The target is an addiction module antidote protein from Alteromonadales, or possibly one domain of it. Its binding site combines a stretch near the N-terminus with neighbouring helices, where aromatic side chains lie among acidic ones.

Target sequence: MTEQLTEFNPFEFMETQDEINAFLLECYQDEDPNTFVTALGQLVKLHGVSSVAEQAGLNRESMYKTFNGKTQPKWDTIVRVMKTLHVNMSFA

The binder is a nanobody, numbered sequentially along its chain and not by an antibody scheme.

Starting sequence: QLQLVESGGGLVQAGGSLRLSCTASGSANIMGWFRQGPGKEREFVAYITISSGSTYYADSVKGRFTISRDNAKNTLYLQMNSLKSEDTAVYYCAAMKLSSFEFDVWGKGTRVTVSS

A model of the two together, with the target as the first chain:
């Protein structure tokens, strides 16, 4: 009973942008830099990959590759997605 | 290897309260509670981020359940108030590393029965 993996999107239960931004900051501070990329991908999935790609000016295949958690994506791609999702991280 | 052991389940009357505990043998980035009622799929109840202590709840338990953690005892709690018959379930403690975004460590569960 207890050996199953359960996919979980933490953003599903957040109600404010401040909560989203704070959680992404926590992921950014993780030792593995891909943690932030994977977390951002979960937020993209919640909003709809095709919709986010269209708004960010990116093709869908690039979005999938960017957020599979196993690549080092282009900074331009990350910035476009963050702007589309209104992600702002305060480091102060 | 991380292990989770739940306790505190039992029989309680509707309107009553119960506190569940989960002792962890290691570290995780997120810990949470899930439950599975008779003939139902497992559903999310609440989670807490270990680093910041932020808490999040399923709509069905907001205002009634409180998740918390005692860092000194490495123990996760679920305070359940104003219990209803629909809260009857086996409650599972679970843990996640942020690198995977999957709950991949689970306890064996503790049974909660809410009688009217």
């Amino acid at each position: 009973m207890t050996e199953q993996l359960t996919e979980f999107n933490p953003f599903e239960f957040m109600e404010t942008q401040d909560e989203i931004n704070a959680f992404l900051l926590e992921c950014y501070q993780d030792e593995d830099p891909n943690t932030f990329v994977t977390a951002l991908g979960q937020l993209v999935k919640l909003h709809g990959v095709s919709s986010v790609a269209e708004q960010a000016g990116l093709n869908r295949e690039s979005m999938y590759k960017t957020f599979n958690g196993k690549t080092q994506p282009k900074w331009d791609t990350i910035v476009r997605v963050m702007k589309t999702l209104h992600v702002n991280m305060s480091f102060a | 290897q991380l292990q989770l052991v739940e306790s505190g389940g039992g029989l309680v009357q509707a309107g009553g309260s119960l506190r569940l505990s989960c002792t962890a043998s290691g570290s995780a980035n997120i810990m949470g509670w899930f439950r599975q009622g008779p003939g139902k799929e497992r559903e999310f109840v609440a989670y807490i981020t270990i680093s910041s202590g932020s808490t999040y709840y399923a709509d069905s338990v907001k205002g009634r359940f409180t998740i918390s953690r005692d860092n000194a005892k490495n123990t996760l709690y679920l305070q359940m108030n104003s219990l209803k018959s629909e809260d009857t379930a086996v409650y599972y403690c679970a843990a996640m590393k942020l690198s995977s975004f999957e709950f991949d460590v689970w306890g064996k569960g503790t049974r909660v029965t809410v009688s009217s």

Every structure and outcome here is computed, with no assay behind it. Each mutant is made from the best design so far, called the template, and compared with it. At the start, binder Phe34, Phe44, Tyr47, Met96 and Phe103 gather around target Phe8, while binder Ile30, Thr49, Leu98 and Phe101 meet target Phe23.

We begin by swapping binder serine 100 to threonine and phenylalanine 101 to methionine. Ser100 has no lasting partner, while Phe101 lies against target Pro10, Phe23, Thr38, Ala39 and Gln42. With these swaps, the binder is predicted to bind about equally well, so the template stays. Thr100 remains unengaged, and Met101 keeps all those partners except Pro10, suggesting that a flexible hydrophobic chain can stand in for the ring.

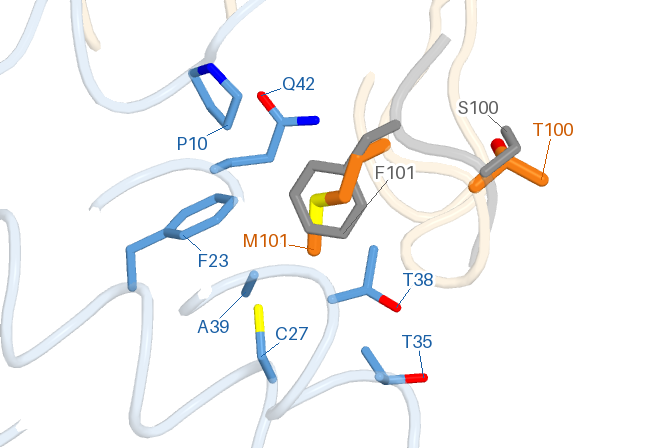
Phenylalanine 101 to methionine and serine 100 to threonine near target Pro10, Phe23 and Gln42, with old side chains gray, new ones orange and target residues blue. These views use one predicted model apiece and draw its polar contacts as dashes; the description keeps to bonds found in a majority of the models.

The next mutant takes serine 51 to leucine and tyrosine 56 to proline. Ser51 hydrogen-bonds to target Glu26, and Tyr56 covers target Phe13, Met14 and Glu19. The expected outcome for binding is little change, and neither swap is kept. Leu51 rests against Glu26, while Pro56 retains only Phe13. A new contact between binder Ser52 and target Ala22 may help offset the losses.

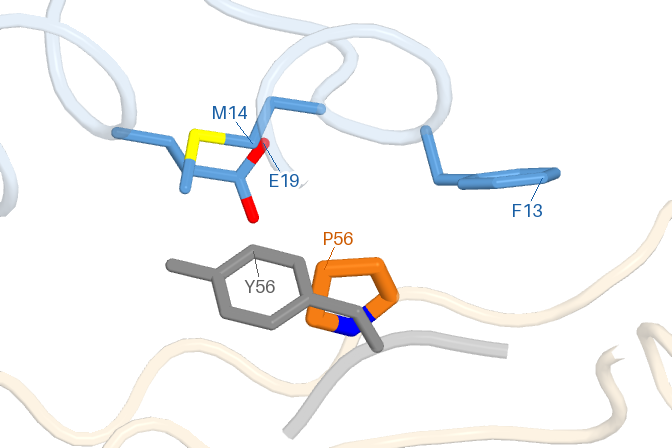
Tyrosine 56 to proline beside target Phe13, Met14 and Glu19.

Now consider glutamate 102 to arginine, at a position touching target Glu7. Predicted affinity is similar to that of the template, which stays. Arg102 touches the same glutamate without forming a salt bridge, so charge seems to matter little here.

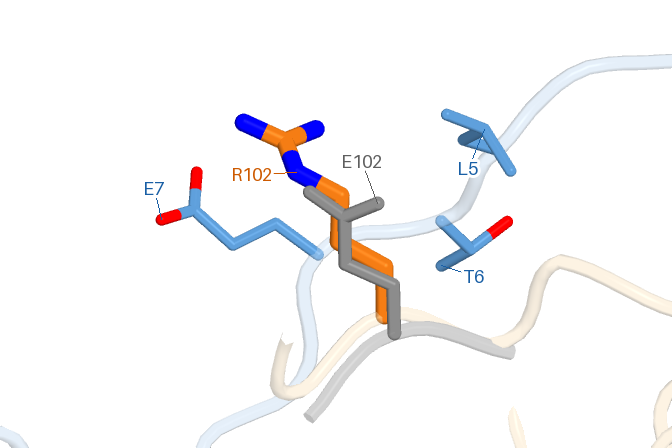
Glutamate 102 to arginine beside target Leu5, Thr6 and Glu7.

Phenylalanine 101 to methionine then appears alone, replacing the ring that spans target Pro10, Phe23, Thr38, Ala39 and Gln42. For this swap, modelled binding is steady, and the template is retained. Methionine reaches all but Gln42, again apparently an adequate substitute.

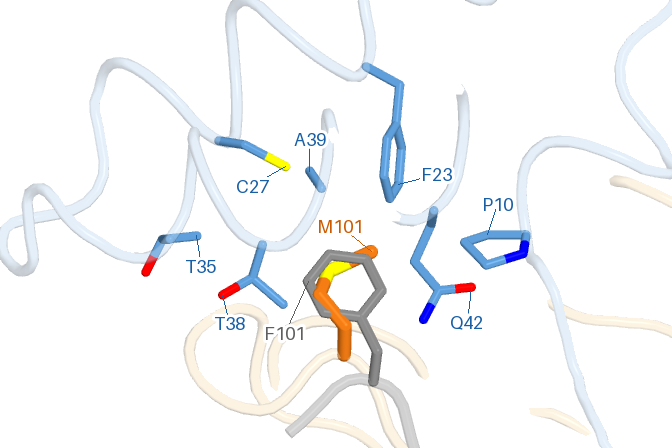
Phenylalanine 101 to methionine among target Pro10, Phe23, Thr38 and Ala39.

Take tyrosine 56 to histidine with glutamate 102 to leucine. Tyr56 contacts target Phe13, Met14 and Glu19, and Glu102 contacts target Glu7. If both swaps are made, the binder is expected to bind about as well, and neither carries forward. His56 loses Phe13, while Leu102 still meets Glu7. Both positions appear to accept varied chemistry.

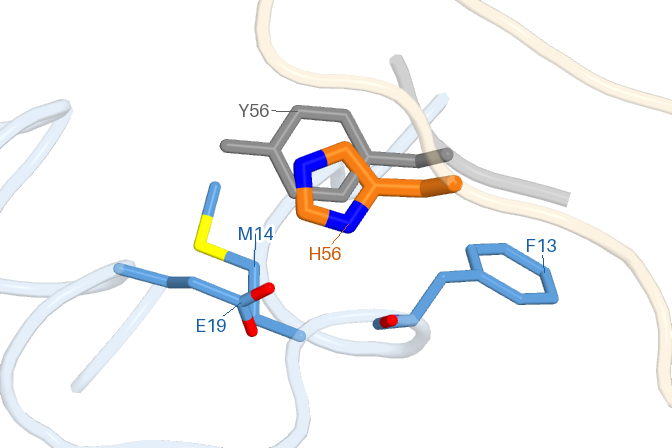
Tyrosine 56 to histidine beside target Phe13, Met14 and Glu19.

Another mutant pairs glutamate 102 to tyrosine with aspartate 104 to asparagine. The old residues touch target Glu7 and Leu5, respectively. The computed outcome is essentially no change, and the template stands. Tyr102 stretches along target Leu5, Thr6 and Glu7, while Asn104 only grazes target Gln4 and Leu5. Broader contact at one position may balance weaker contact at the other.

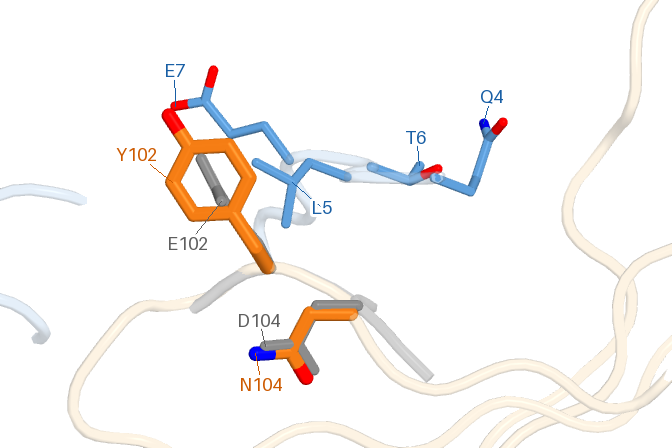
Glutamate 102 to tyrosine and aspartate 104 to asparagine along target Gln4 through Glu7.

Next come phenylalanine 101 to threonine and glutamate 102 to arginine. Phe101 occupies the helical patch around target Phe23 and Ala39, and Glu102 touches target Glu7. Predicted affinity is higher, and this mutant becomes the template. Thr101 keeps only target Gln42 from that patch but forms a backbone-to-backbone hydrogen bond with target Phe8. Arg102 moves to target Leu5, and binder Ser51 loses its bond to target Glu26. Since the arginine alone was neutral, threonine probably makes the difference, at least alongside it. A smaller side chain may let the two backbones approach.

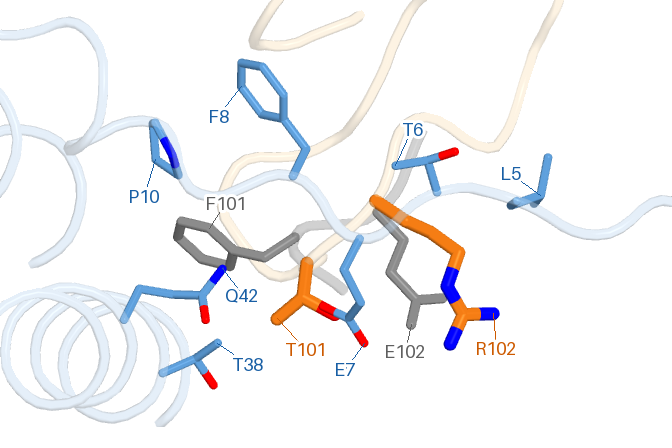
Phenylalanine 101 to threonine and glutamate 102 to arginine near target Leu5, Phe8 and Gln42.

The following swap is phenylalanine 103 to leucine, where the ring leans on target Phe8. Modelled binding holds steady, so Phe103 stays. Leucine preserves that contact and adds a backbone hydrogen bond with target Thr6. A hydrophobic side chain seems sufficient here, aromatic or not.

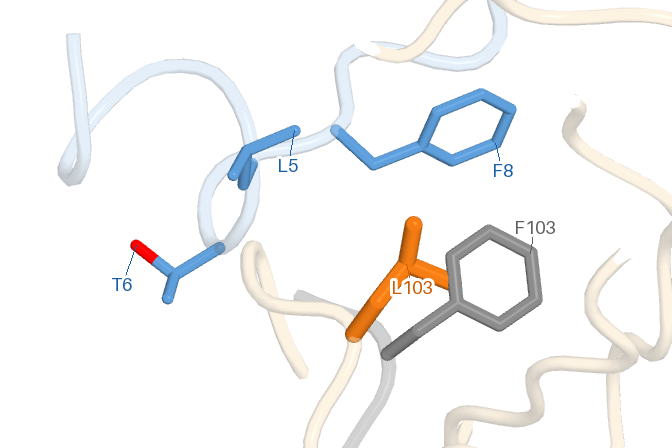
Phenylalanine 103 to leucine beside target Leu5, Thr6 and Phe8.

Now we swap threonine 49 to tyrosine and methionine 96 to isoleucine. Thr49 sits against target Phe23, and Met96 against target Phe8. With both swaps, the binder is predicted to bind far worse, and the mutant is dropped. It cannot be placed reliably on the target, so no new contacts explain the result. Crowding by tyrosine or by branched isoleucine is plausible, but their effects cannot be separated.

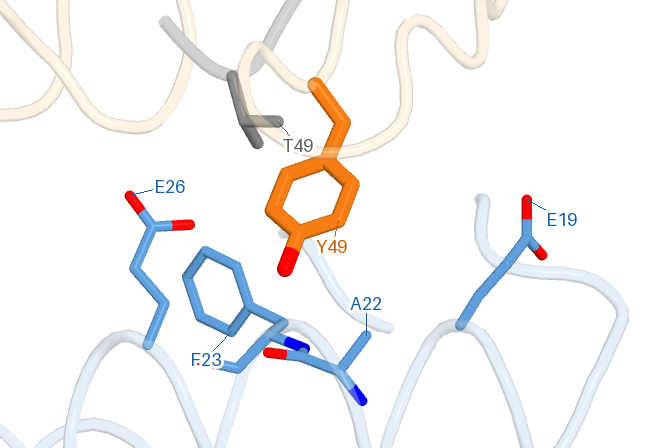
Threonine 49 to tyrosine near target Glu19, Ala22, Phe23 and Glu26.

Consider alanine 28 to serine with leucine 98 to isoleucine. Ala28 has no stable contact, while Leu98 touches target Phe23, Glu26 and Cys27. The predicted outcome is an improvement, and both swaps enter the template. Ser28 remains unengaged, but Ile98 now bridges target Phe23, Thr35, Thr38 and Ala39, perhaps refilling space that binder Phe101 vacated. Binder Asn29 gains a hydrogen bond to target Asp30, binder Ile30 reaches target Pro10, and the backbone of binder Ser51 bonds to target Glu26, although a salt bridge to target Glu15 disappears. Neither swap can be credited alone.

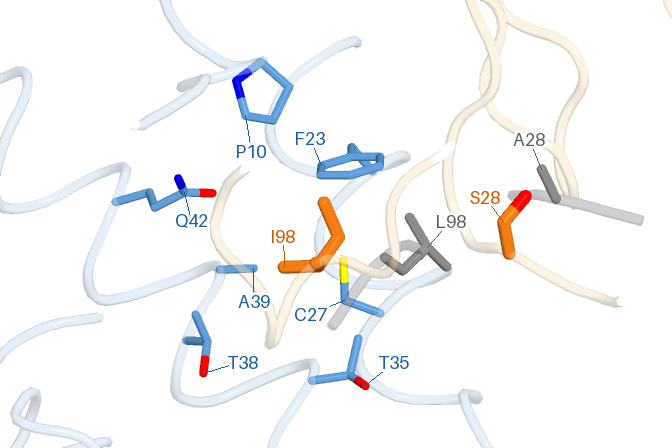
Leucine 98 to isoleucine and alanine 28 to serine, shown with target Phe23, Thr35, Thr38 and Ala39.

The next pair is threonine 49 to serine and tyrosine 56 to arginine. Thr49 meets target Phe23, and Tyr56 lies over target Phe13, Met14 and Glu19. Computed affinity is far lower than for the template, which is kept. No dependable bound arrangement emerges. Losing threonine's methyl group may loosen the packing, or arginine may suit its partly hydrophobic surroundings poorly.

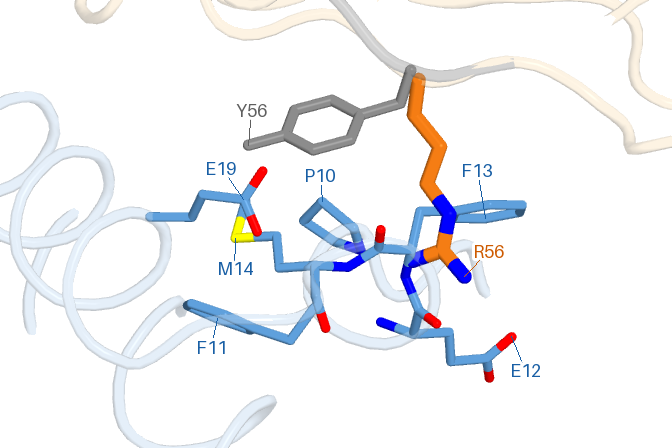
Tyrosine 56 to arginine, overlaid on the template's pose, near target Phe13, Met14 and Glu19.

Another mutant combines serine 51 to histidine with threonine 101 to tyrosine. The old residues hydrogen-bond through their backbones to target Glu26 and Phe8, respectively. For this pair, predicted binding is much lower, and both swaps are discarded. The complex is too uncertain to read. A large ring at 101 might disrupt the backbone pairing, though histidine could also contribute.

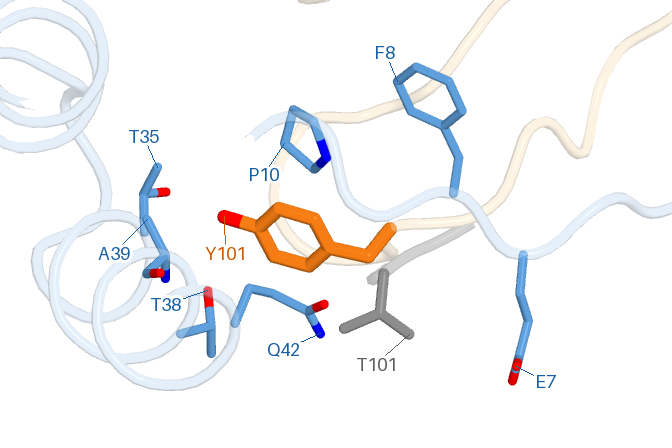
Threonine 101 to tyrosine near target Phe8, Pro10, Thr38 and Gln42.

Now take isoleucine 30 to asparagine and serine 99 to aspartate. Ile30 contacts target Pro10 and Phe23, while Ser99 brushes target Asp32, Asn34 and Thr38. If these swaps are made, the binder is expected to bind far worse, so the template stays. With no trustworthy pose, we can only infer a cause: asparagine makes a hydrophobic contact polar, and aspartate brings negative charge near Asp32.

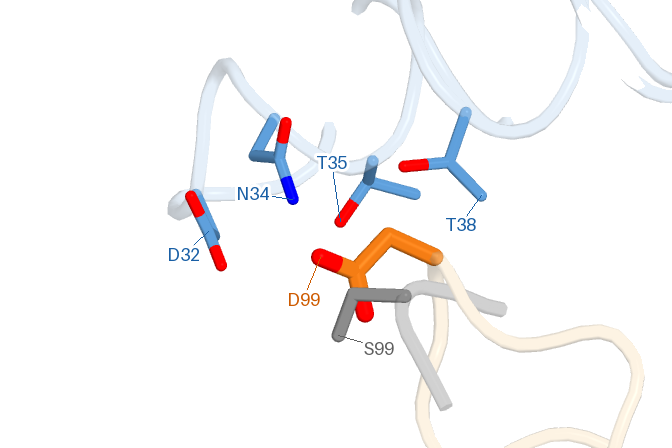
Serine 99 to aspartate, overlaid on the template's pose, near target Asp32, Asn34 and Thr38.

Serine 51 to lysine alters a residue that touches target Glu26 and bonds to it through the backbone. The computed outcome is an improvement in binding, and Lys51 joins the template. The contacts are unchanged, so they do not explain the gain. A positive charge may complement the acidic surface around target Glu26 and Asp30, although no salt bridge appears.

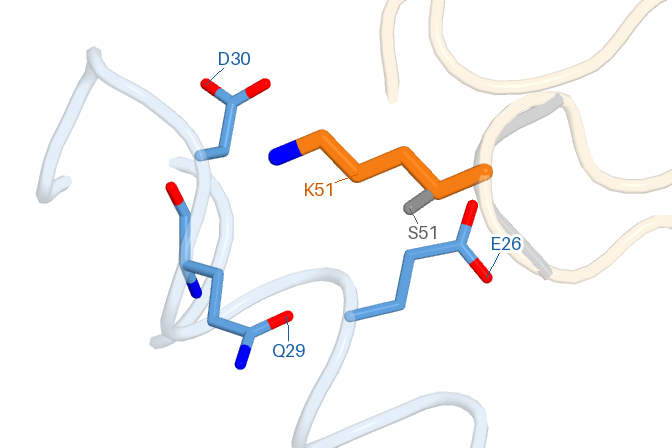
Serine 51 to lysine beside target Glu26, Gln29 and Asp30.

Next, lysine 51 to serine accompanies threonine 101 to methionine. Lys51 engages target Glu26, while Thr101 touches target Glu7 and pairs with the backbone of target Phe8. Predicted affinity is far lower, and the template is retained. The binder shifts: Ser51 touches Glu26 without the hydrogen bond, and Met101 takes up the helical patch around target Phe23 but loses the bond to Phe8. Removing lysine probably accounts for part of the decline. Methionine may have been harmless earlier because there was no backbone pairing at 101 to lose.

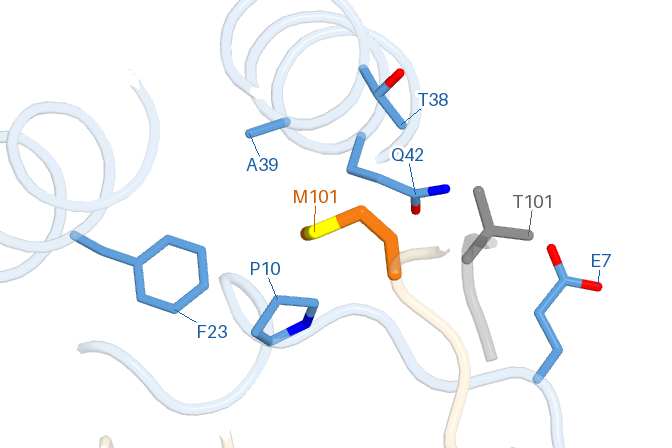
Threonine 101 to methionine among target Pro10, Phe23, Thr38, Ala39 and Gln42.

Consider tyrosine 47 to proline with threonine 101 to glutamate. Tyr47 contacts target Phe8, Pro10 and Phe13 and hydrogen-bonds to the Pro10 backbone, while Thr101 engages target Glu7 and Phe8. For this pair, modelled binding is steady, and the template stays. The pose moves, and Pro47 retains only Phe8. Glu101 preserves the backbone pairing and adds a hydrogen bond to target Gln42 and a salt bridge to target Lys45. Gains at 101 may cancel losses at 47.

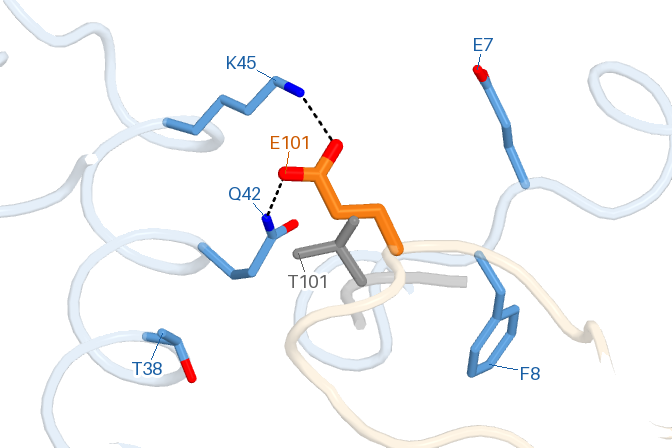
Threonine 101 to glutamate near target Phe8, Gln42 and Lys45.

The best design overall carries alanine 28 to serine, serine 51 to lysine, leucine 98 to isoleucine, phenylalanine 101 to threonine and glutamate 102 to arginine. It is predicted to bind far better than the start, with moderate confidence in its modelled interface.

Final sequence: QLQLVESGGGLVQAGGSLRLSCTASGSSNIMGWFRQGPGKEREFVAYITIKSGSTYYADSVKGRFTISRDNAKNTLYLQMNSLKSEDTAVYYCAAMKISSTRFDVWGKGTRVTVSS

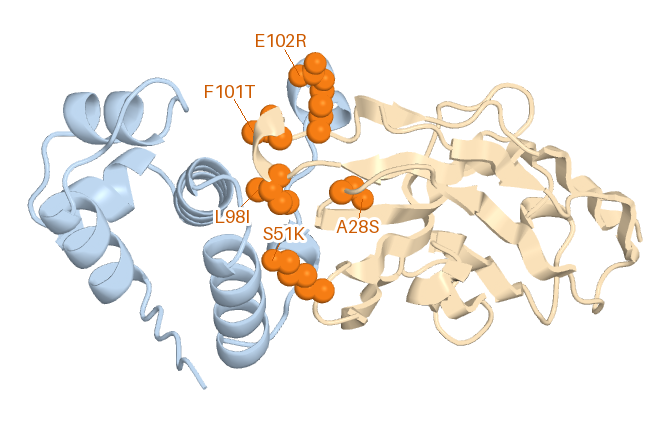
The whole final complex, with the target pale blue, the binder pale orange and side chains that differ from the start as orange spheres.

Against this target, the predictions favor hydrophobic cover for its aromatic residues. Binder Phe34, Phe44, Tyr47, Met96 and Phe103 surround target Phe8, binder Ile30, Thr49 and Ile98 meet target Phe23, and binder Tyr56 lies over target Phe13 and Met14. They also favor a residue at binder position 101, such as threonine, that permits backbone pairing with target Phe8. Facing target Glu26 and Asp30, they favor lysine at binder position 51, with hydrogen bonds from binder Asn29 and Ser52. Binder position 102 is permissive, and 103 accepts leucine.

The warnings all come from paired swaps and are therefore less certain. In the binder, the predictions argue against tyrosine or methionine at 101 once the backbones pair, replacing Thr49, a polar residue at 30, and an acid at 99. Histidine at 51, arginine at 56 and isoleucine at 96 share that suspicion.